The binder covers a helix and a neighboring strand on a bacterial HMA domain-containing protein, a surface that mixes acidic side chains with hydrophobic patches.

Target sequence: MAEITFLVEGIVCTGCAMDMENIMLEMDGVEEATVNFKDGIFSITYDPGEIEVKNIIKKVKNLGFKTKIFTEQS

Starting design, a 75-residue minibinder: SRKERKEIRRKFKKKFYAEAKEAYEEYGFTMEEKAEAKELAKKEEEKVKNPDEVEKAARDAVKNIVRDILAKRLQ

All structures and binding outcomes here are computed, not measured. Each variant is built on, and compared with, the working design, meaning the best so far.

## Position 38

Binder Lys38, in the second helix, packs against target Met18, forms a salt bridge with Glu21 and hydrogen-bonds to the Val35 backbone. Is the K38W variant predicted to bind more strongly?

No, more weakly, and it has no reliable pose. Losing the charge pair may cost more than the ring returns in these surroundings.

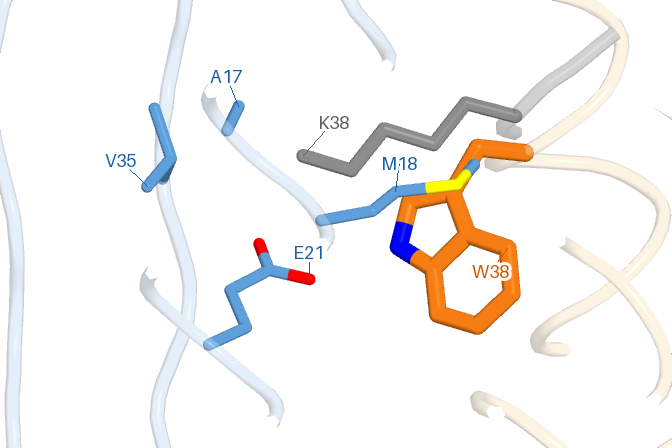
K38W beside target Met18, Glu21 and Val35, with the old side chain gray, the new one orange and target residues blue. Each close-up shows one of several predicted models, with close polar atoms joined by dashes; some don't hold up in repeat predictions, and the text doesn't count them.

## Positions 10 and 16

In the binder's first helix, Arg10 rests on target Leu25 and Glu26, while Phe16 grazes Met18. Where does R10M with F16Y stand in predicted binding?

About level, so neither is kept. Met10 covers the same residues and Tyr16 settles against Met18, apparently adding little overall.

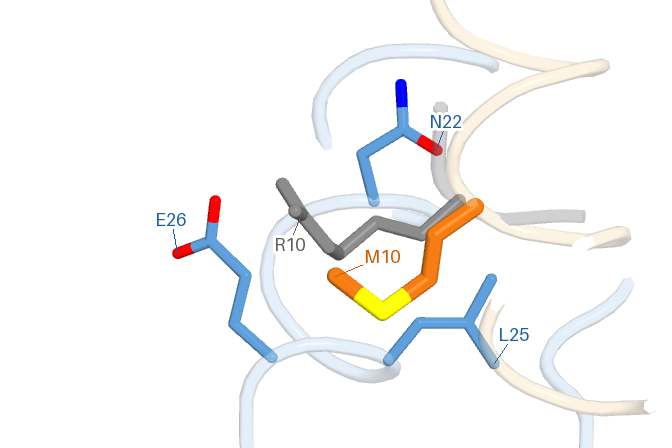
R10M beside target Asn22, Leu25 and Glu26.

## Position 35

Binder Ala35 only brushes target Thr14. Suppose you can afford only variants predicted to improve binding: does A35Q qualify?

It does, and becomes the working design. Gln35 lies against target Asn36, Phe37 and Lys38 and hydrogen-bonds to the Phe37 backbone. Its length and amide probably let it use a loop that alanine hardly reaches.

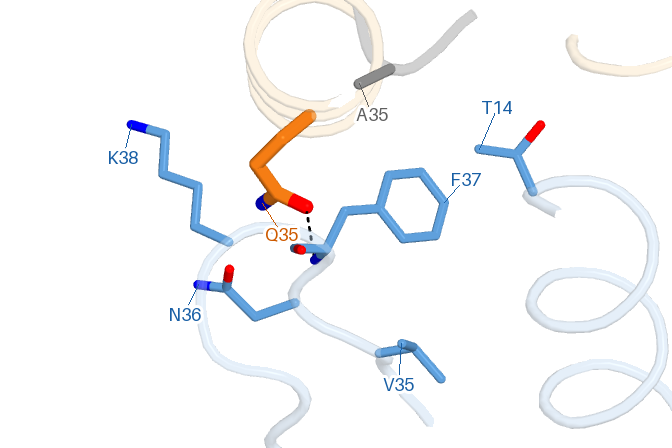
A35Q beside target Asn36, Phe37 and Lys38.

## Positions 31, 34 and 42

Binder Met31 and Lys34 both touch target Thr14 and Phe37, and Lys42 pairs with target Glu32. Do M31S, K34P and K42N make a stronger predicted binder?

No, a weaker one, with uncertain placement. Serine offers less packing, proline can disrupt a helix and asparagine lacks the charge, so any could contribute.

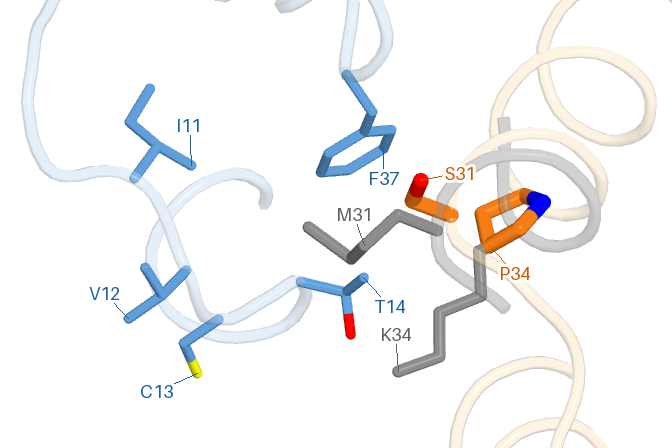
K34P and M31S near target Cys13, Thr14 and Phe37.

## Positions 19, 35 and 42

Binder Glu19 has no lasting target contact, Gln35 holds the target's Phe37 loop, and Lys42 pairs with target Glu32. How do E19R, Q35A and K42R together compare with the working design?

They fall far behind in predicted binding, with no dependable pose. Removing the glutamine's hydrogen bond is a plausible cause, though the arginines may share responsibility.

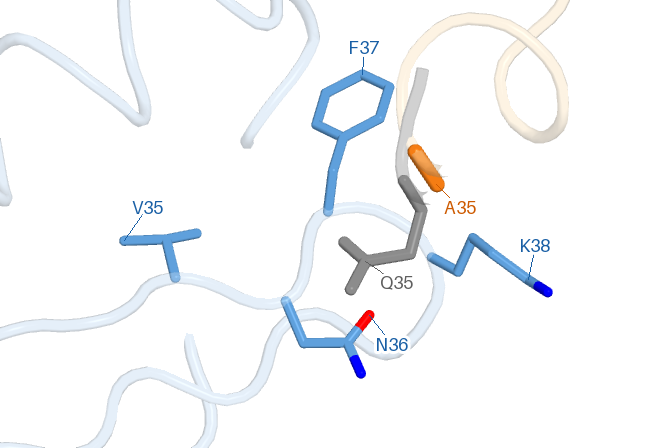
Q35A beside target Asn36, Phe37 and Lys38.

## Positions 13 and 38

Binder Lys13 and Lys38 both form salt bridges with target Glu21. Lys13 also touches Met18, Leu25 and the Ala33 backbone, and Lys38 touches Phe37. Does K13F with K38Y make the cut?

It doesn't; predicted binding drops sharply and the docking is unresolved. Glu21 loses both positive partners, which the rings seem unable to replace.

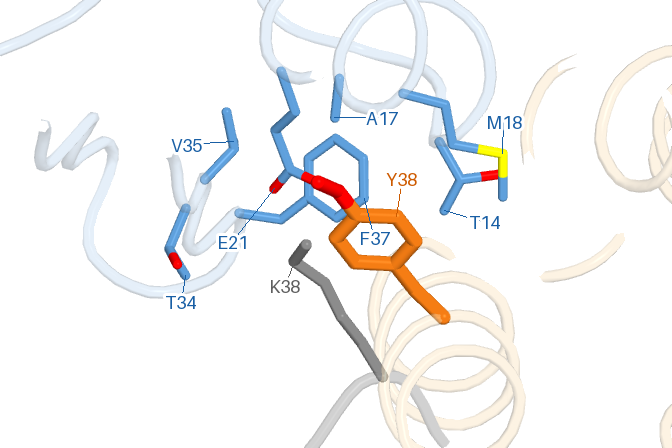
K38Y near target Met18, Glu21 and Phe37.

## Positions 38 and 39

Binder Lys38 contacts target Glu21 and Phe37, while Glu39 skims Asn36. Is K38M with E39D expected to bind more tightly?

No, less tightly. Met38 keeps the Phe37 contact, and Asp39 has no steady partner. The likely cost is that methionine offers Glu21 neither a charge nor a hydrogen bond.

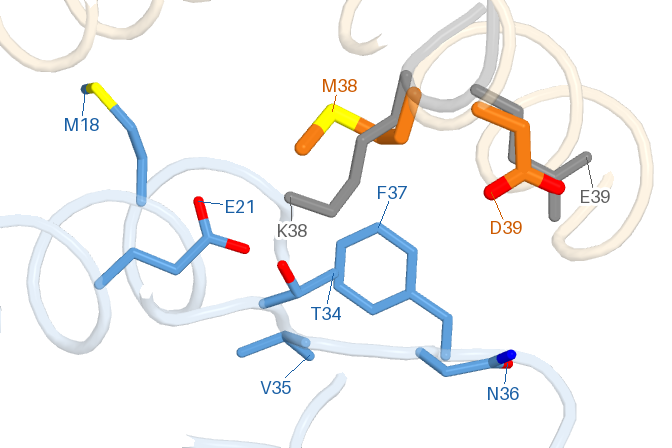
K38M and E39D near target Glu21, Asn36 and Phe37.

## Positions 35 and 38

Binder Gln35 hydrogen-bonds to the target's Phe37 backbone, and Lys38 reaches Glu21. Where do Q35V and K38V leave predicted binding?

Behind the working design, without a trustworthy pose. Valine is short, nonpolar and a modest helix former, so it probably sustains neither link.

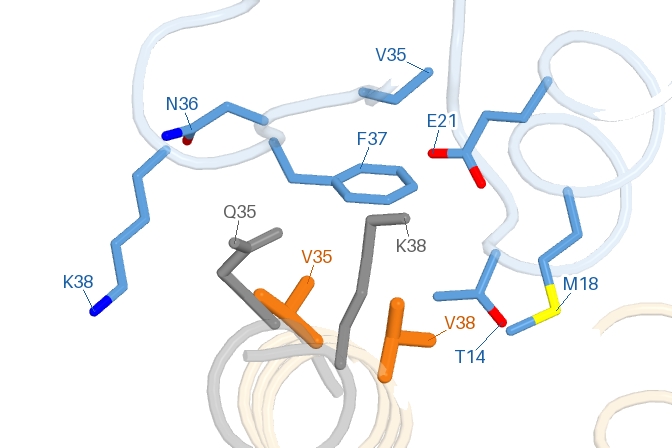
Q35V and K38V near target Glu21, Asn36 and Phe37.

## Positions 9, 13 and 51

Binder Arg9 pairs with target Glu31 and Glu32 and touches Leu25. Lys13 contacts Met18, Glu21, Leu25 and Ala33, while Pro51, in the third helix, has no regular target contact. Do R9K, K13R and P51I earn a place?

They do; predicted binding rises and all are kept. Lys9 retains the Glu32 salt bridge and a hydrogen bond to the Glu31 backbone, while Ile51 stays clear of the target. Arg13 bridges Glu21 and Glu32, which may suit its broad charged tip, but no substitution is tested alone.

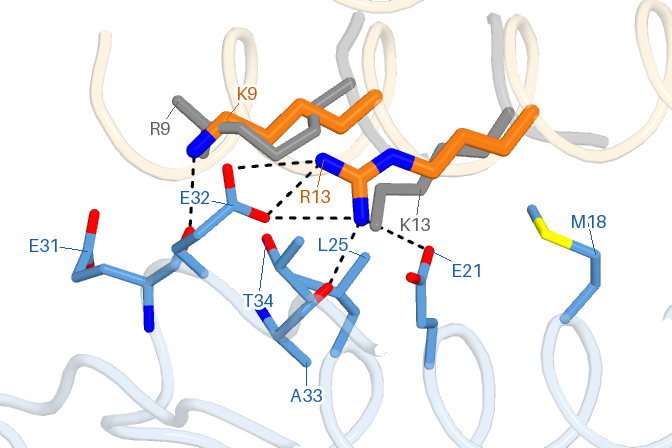
K13R and R9K near target Glu21, Glu31, Glu32 and Ala33.

## Positions 6 and 38

Binder Lys6 hydrogen-bonds to the backbone of target Leu25, Met27 and Val30. Lys38 contacts Glu21, Val35 and Phe37. Is K6E with K38R a stronger binder in the model?

No, it is far weaker and cannot be placed with confidence. Arginine preserves the charge at 38, so suspicion falls on Glu6, which cannot donate side-chain hydrogen bonds to the carbonyls at the end of the target helix.

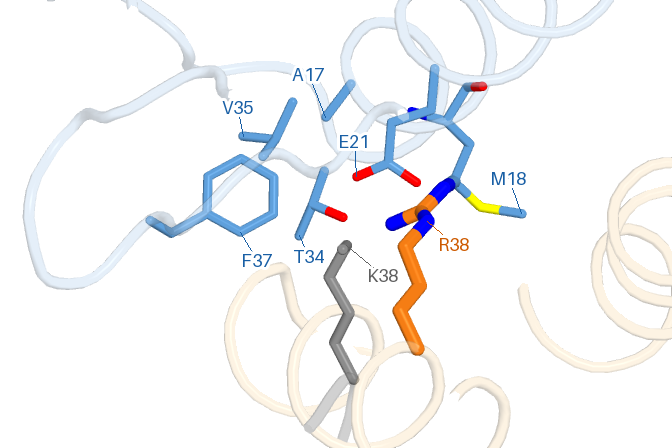
K38R near target Glu21, Val35 and Phe37.

## Positions 34 and 38

Binder Lys34 leans on target Thr14 and Phe37, and Lys38 still pairs with Glu21. Where does K34E with K38W stand?

Ahead in predicted binding, so both carry forward. Glu34 hydrogen-bonds to the side chain and backbone of Thr14. Trp38 packs among Thr14, Met18, Glu21 and Phe37 and hydrogen-bonds to Glu21, while binder Lys42 switches its salt bridge from Glu32 to Glu21.

K38W alone weakened predicted binding in the starting design, so context appears to matter. Glu34 or the substitutions kept earlier may help seat the ring.

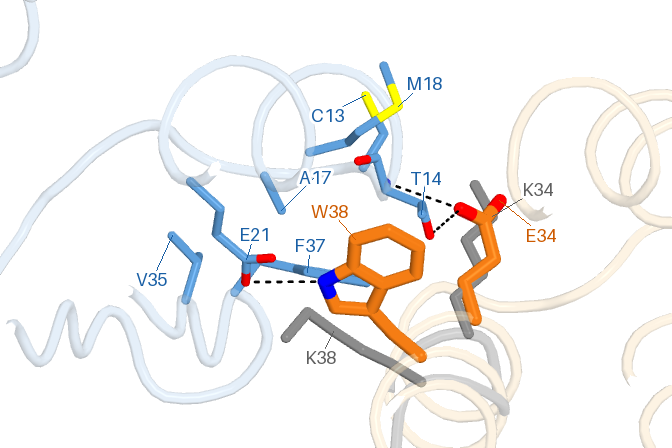
K38W and K34E near target Thr14, Met18, Glu21 and Phe37.

## Position 34

Binder Glu34 hydrogen-bonds to target Thr14 and touches Phe37. Is E34M worth keeping?

No; predicted binding goes down. Met34 packs against both residues but makes no hydrogen bonds to Thr14, suggesting that an acceptor serves better here than packing alone.

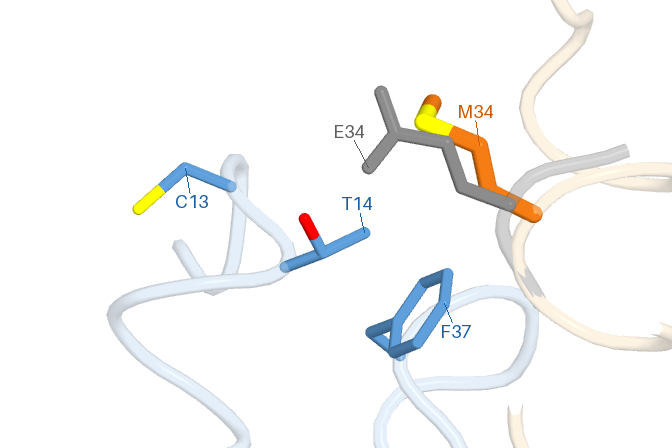
E34M beside target Cys13, Thr14 and Phe37.

## Positions 13 and 34

Binder Arg13 links target Glu21, Glu32 and the Ala33 backbone, and Glu34 holds Thr14. Do R13Q and E34W strengthen predicted binding?

No, they weaken it greatly, and no convincing pose emerges. Glutamine cannot form salt bridges and tryptophan cannot accept hydrogen bonds as glutamate does, so both sites probably suffer.

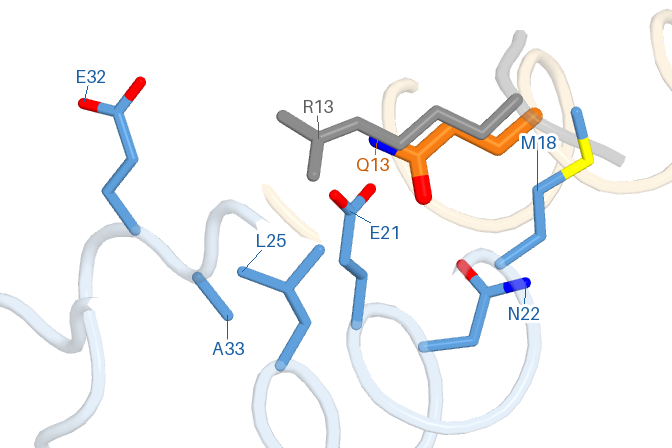
R13Q near target Glu21, Glu32 and Ala33.

## Positions 9, 13 and 32

Binder Lys9 touches target Leu25 and Glu31 and pairs with Glu32, while Arg13 bridges Glu21 and Glu32. The binder's own Glu32 pairs with target Lys38. How do K9W, R13I and E32K compare?

They land far behind in predicted binding, with the arrangement left uncertain. The variant strips positive charges from an acidic patch and puts lysine opposite lysine, and either could hurt.

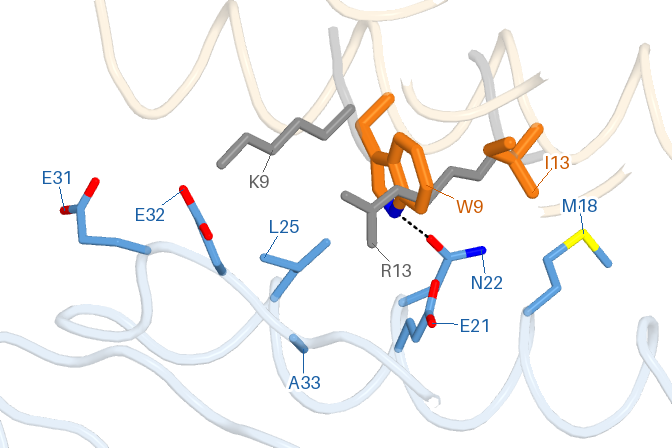
R13I and K9W near target Glu21, Leu25, Glu31 and Glu32.

## Positions 14 and 42

Binder Lys14 rests on target Met18, and Lys42 pairs with Glu21. Does K14R with K42H qualify?

It does; predicted binding improves and both join the working design. Arg14 still touches Met18, and His42 hydrogen-bonds to Glu21 in place of the salt bridge. These similar contacts do not explain the gain.

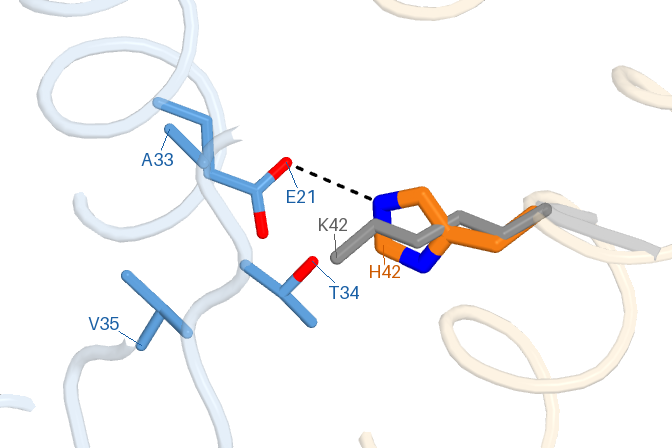
K42H near target Glu21, Ala33 and Val35.

## Positions 17 and 35

Binder Tyr17 covers target Thr14, Gly15 and Met18, while Gln35 hydrogen-bonds to the backbone of target Phe37 and Lys38. Is Y17K with Q35A predicted to bind more strongly?

No, far more weakly. Lys17 gains a salt bridge with Asp19 but leaves Thr14, and Ala35 touches only Phe37. The new charge pair apparently cannot offset the lost ring and hydrogen bonds.

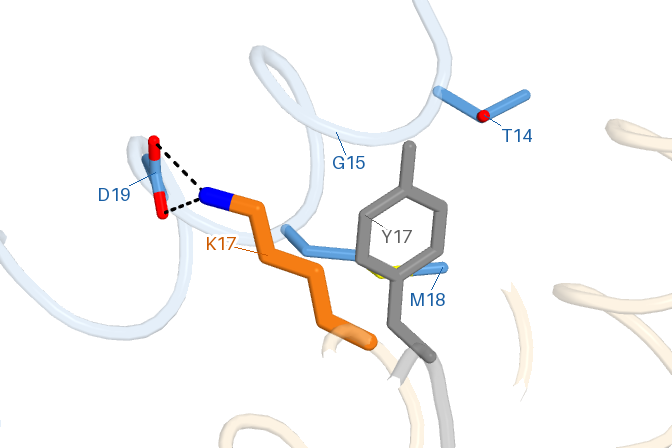
Y17K near target Thr14, Gly15, Met18 and Asp19.

## What this target wants

The best design carries R9K, K13R, K14R, K34E, A35Q, K38W, K42H and P51I. It has a confidently modelled interface and is predicted to bind far better than the start.

Final sequence: SRKERKEIKRKFRRKFYAEAKEAYEEYGFTMEEEQEAWELAHKEEEKVKNIDEVEKAARDAVKNIVRDILAKRLQ

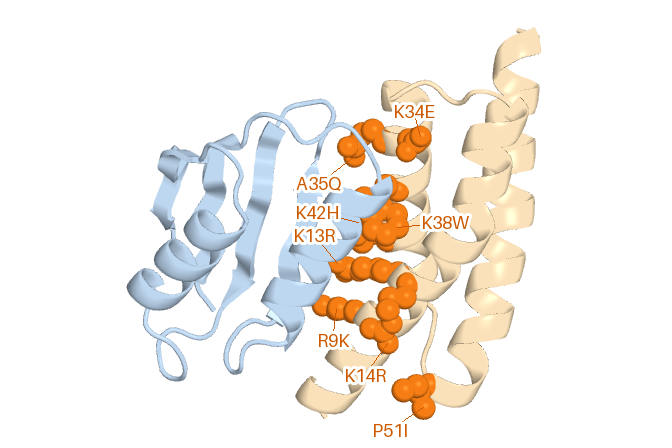
The final complex, with the target pale blue, the binder pale orange and side chains that differ from the start as orange spheres.

Along the binder's first helix, the predictions favor positive side chains: Arg2, Lys9 and Arg13 against the target's acidic residues, and Lys6 against backbone carbonyls. Tyr17 supplies a ring over target Gly15 and Met18.

Along the second helix, they favor side chains that both pack and hydrogen-bond: Glu34 at target Thr14, and Gln35 at the Phe37 loop. In that setting Trp38 fits between target Met18 and Phe37, sharing Glu21 with His42.

The predictions disfavor methionine at binder position 34. Variants also fare poorly when they include an acid at 6, a neutral residue at 13, lysine at 17, a small side chain at 35, or methionine or valine at 38, though each of these comes with other substitutions.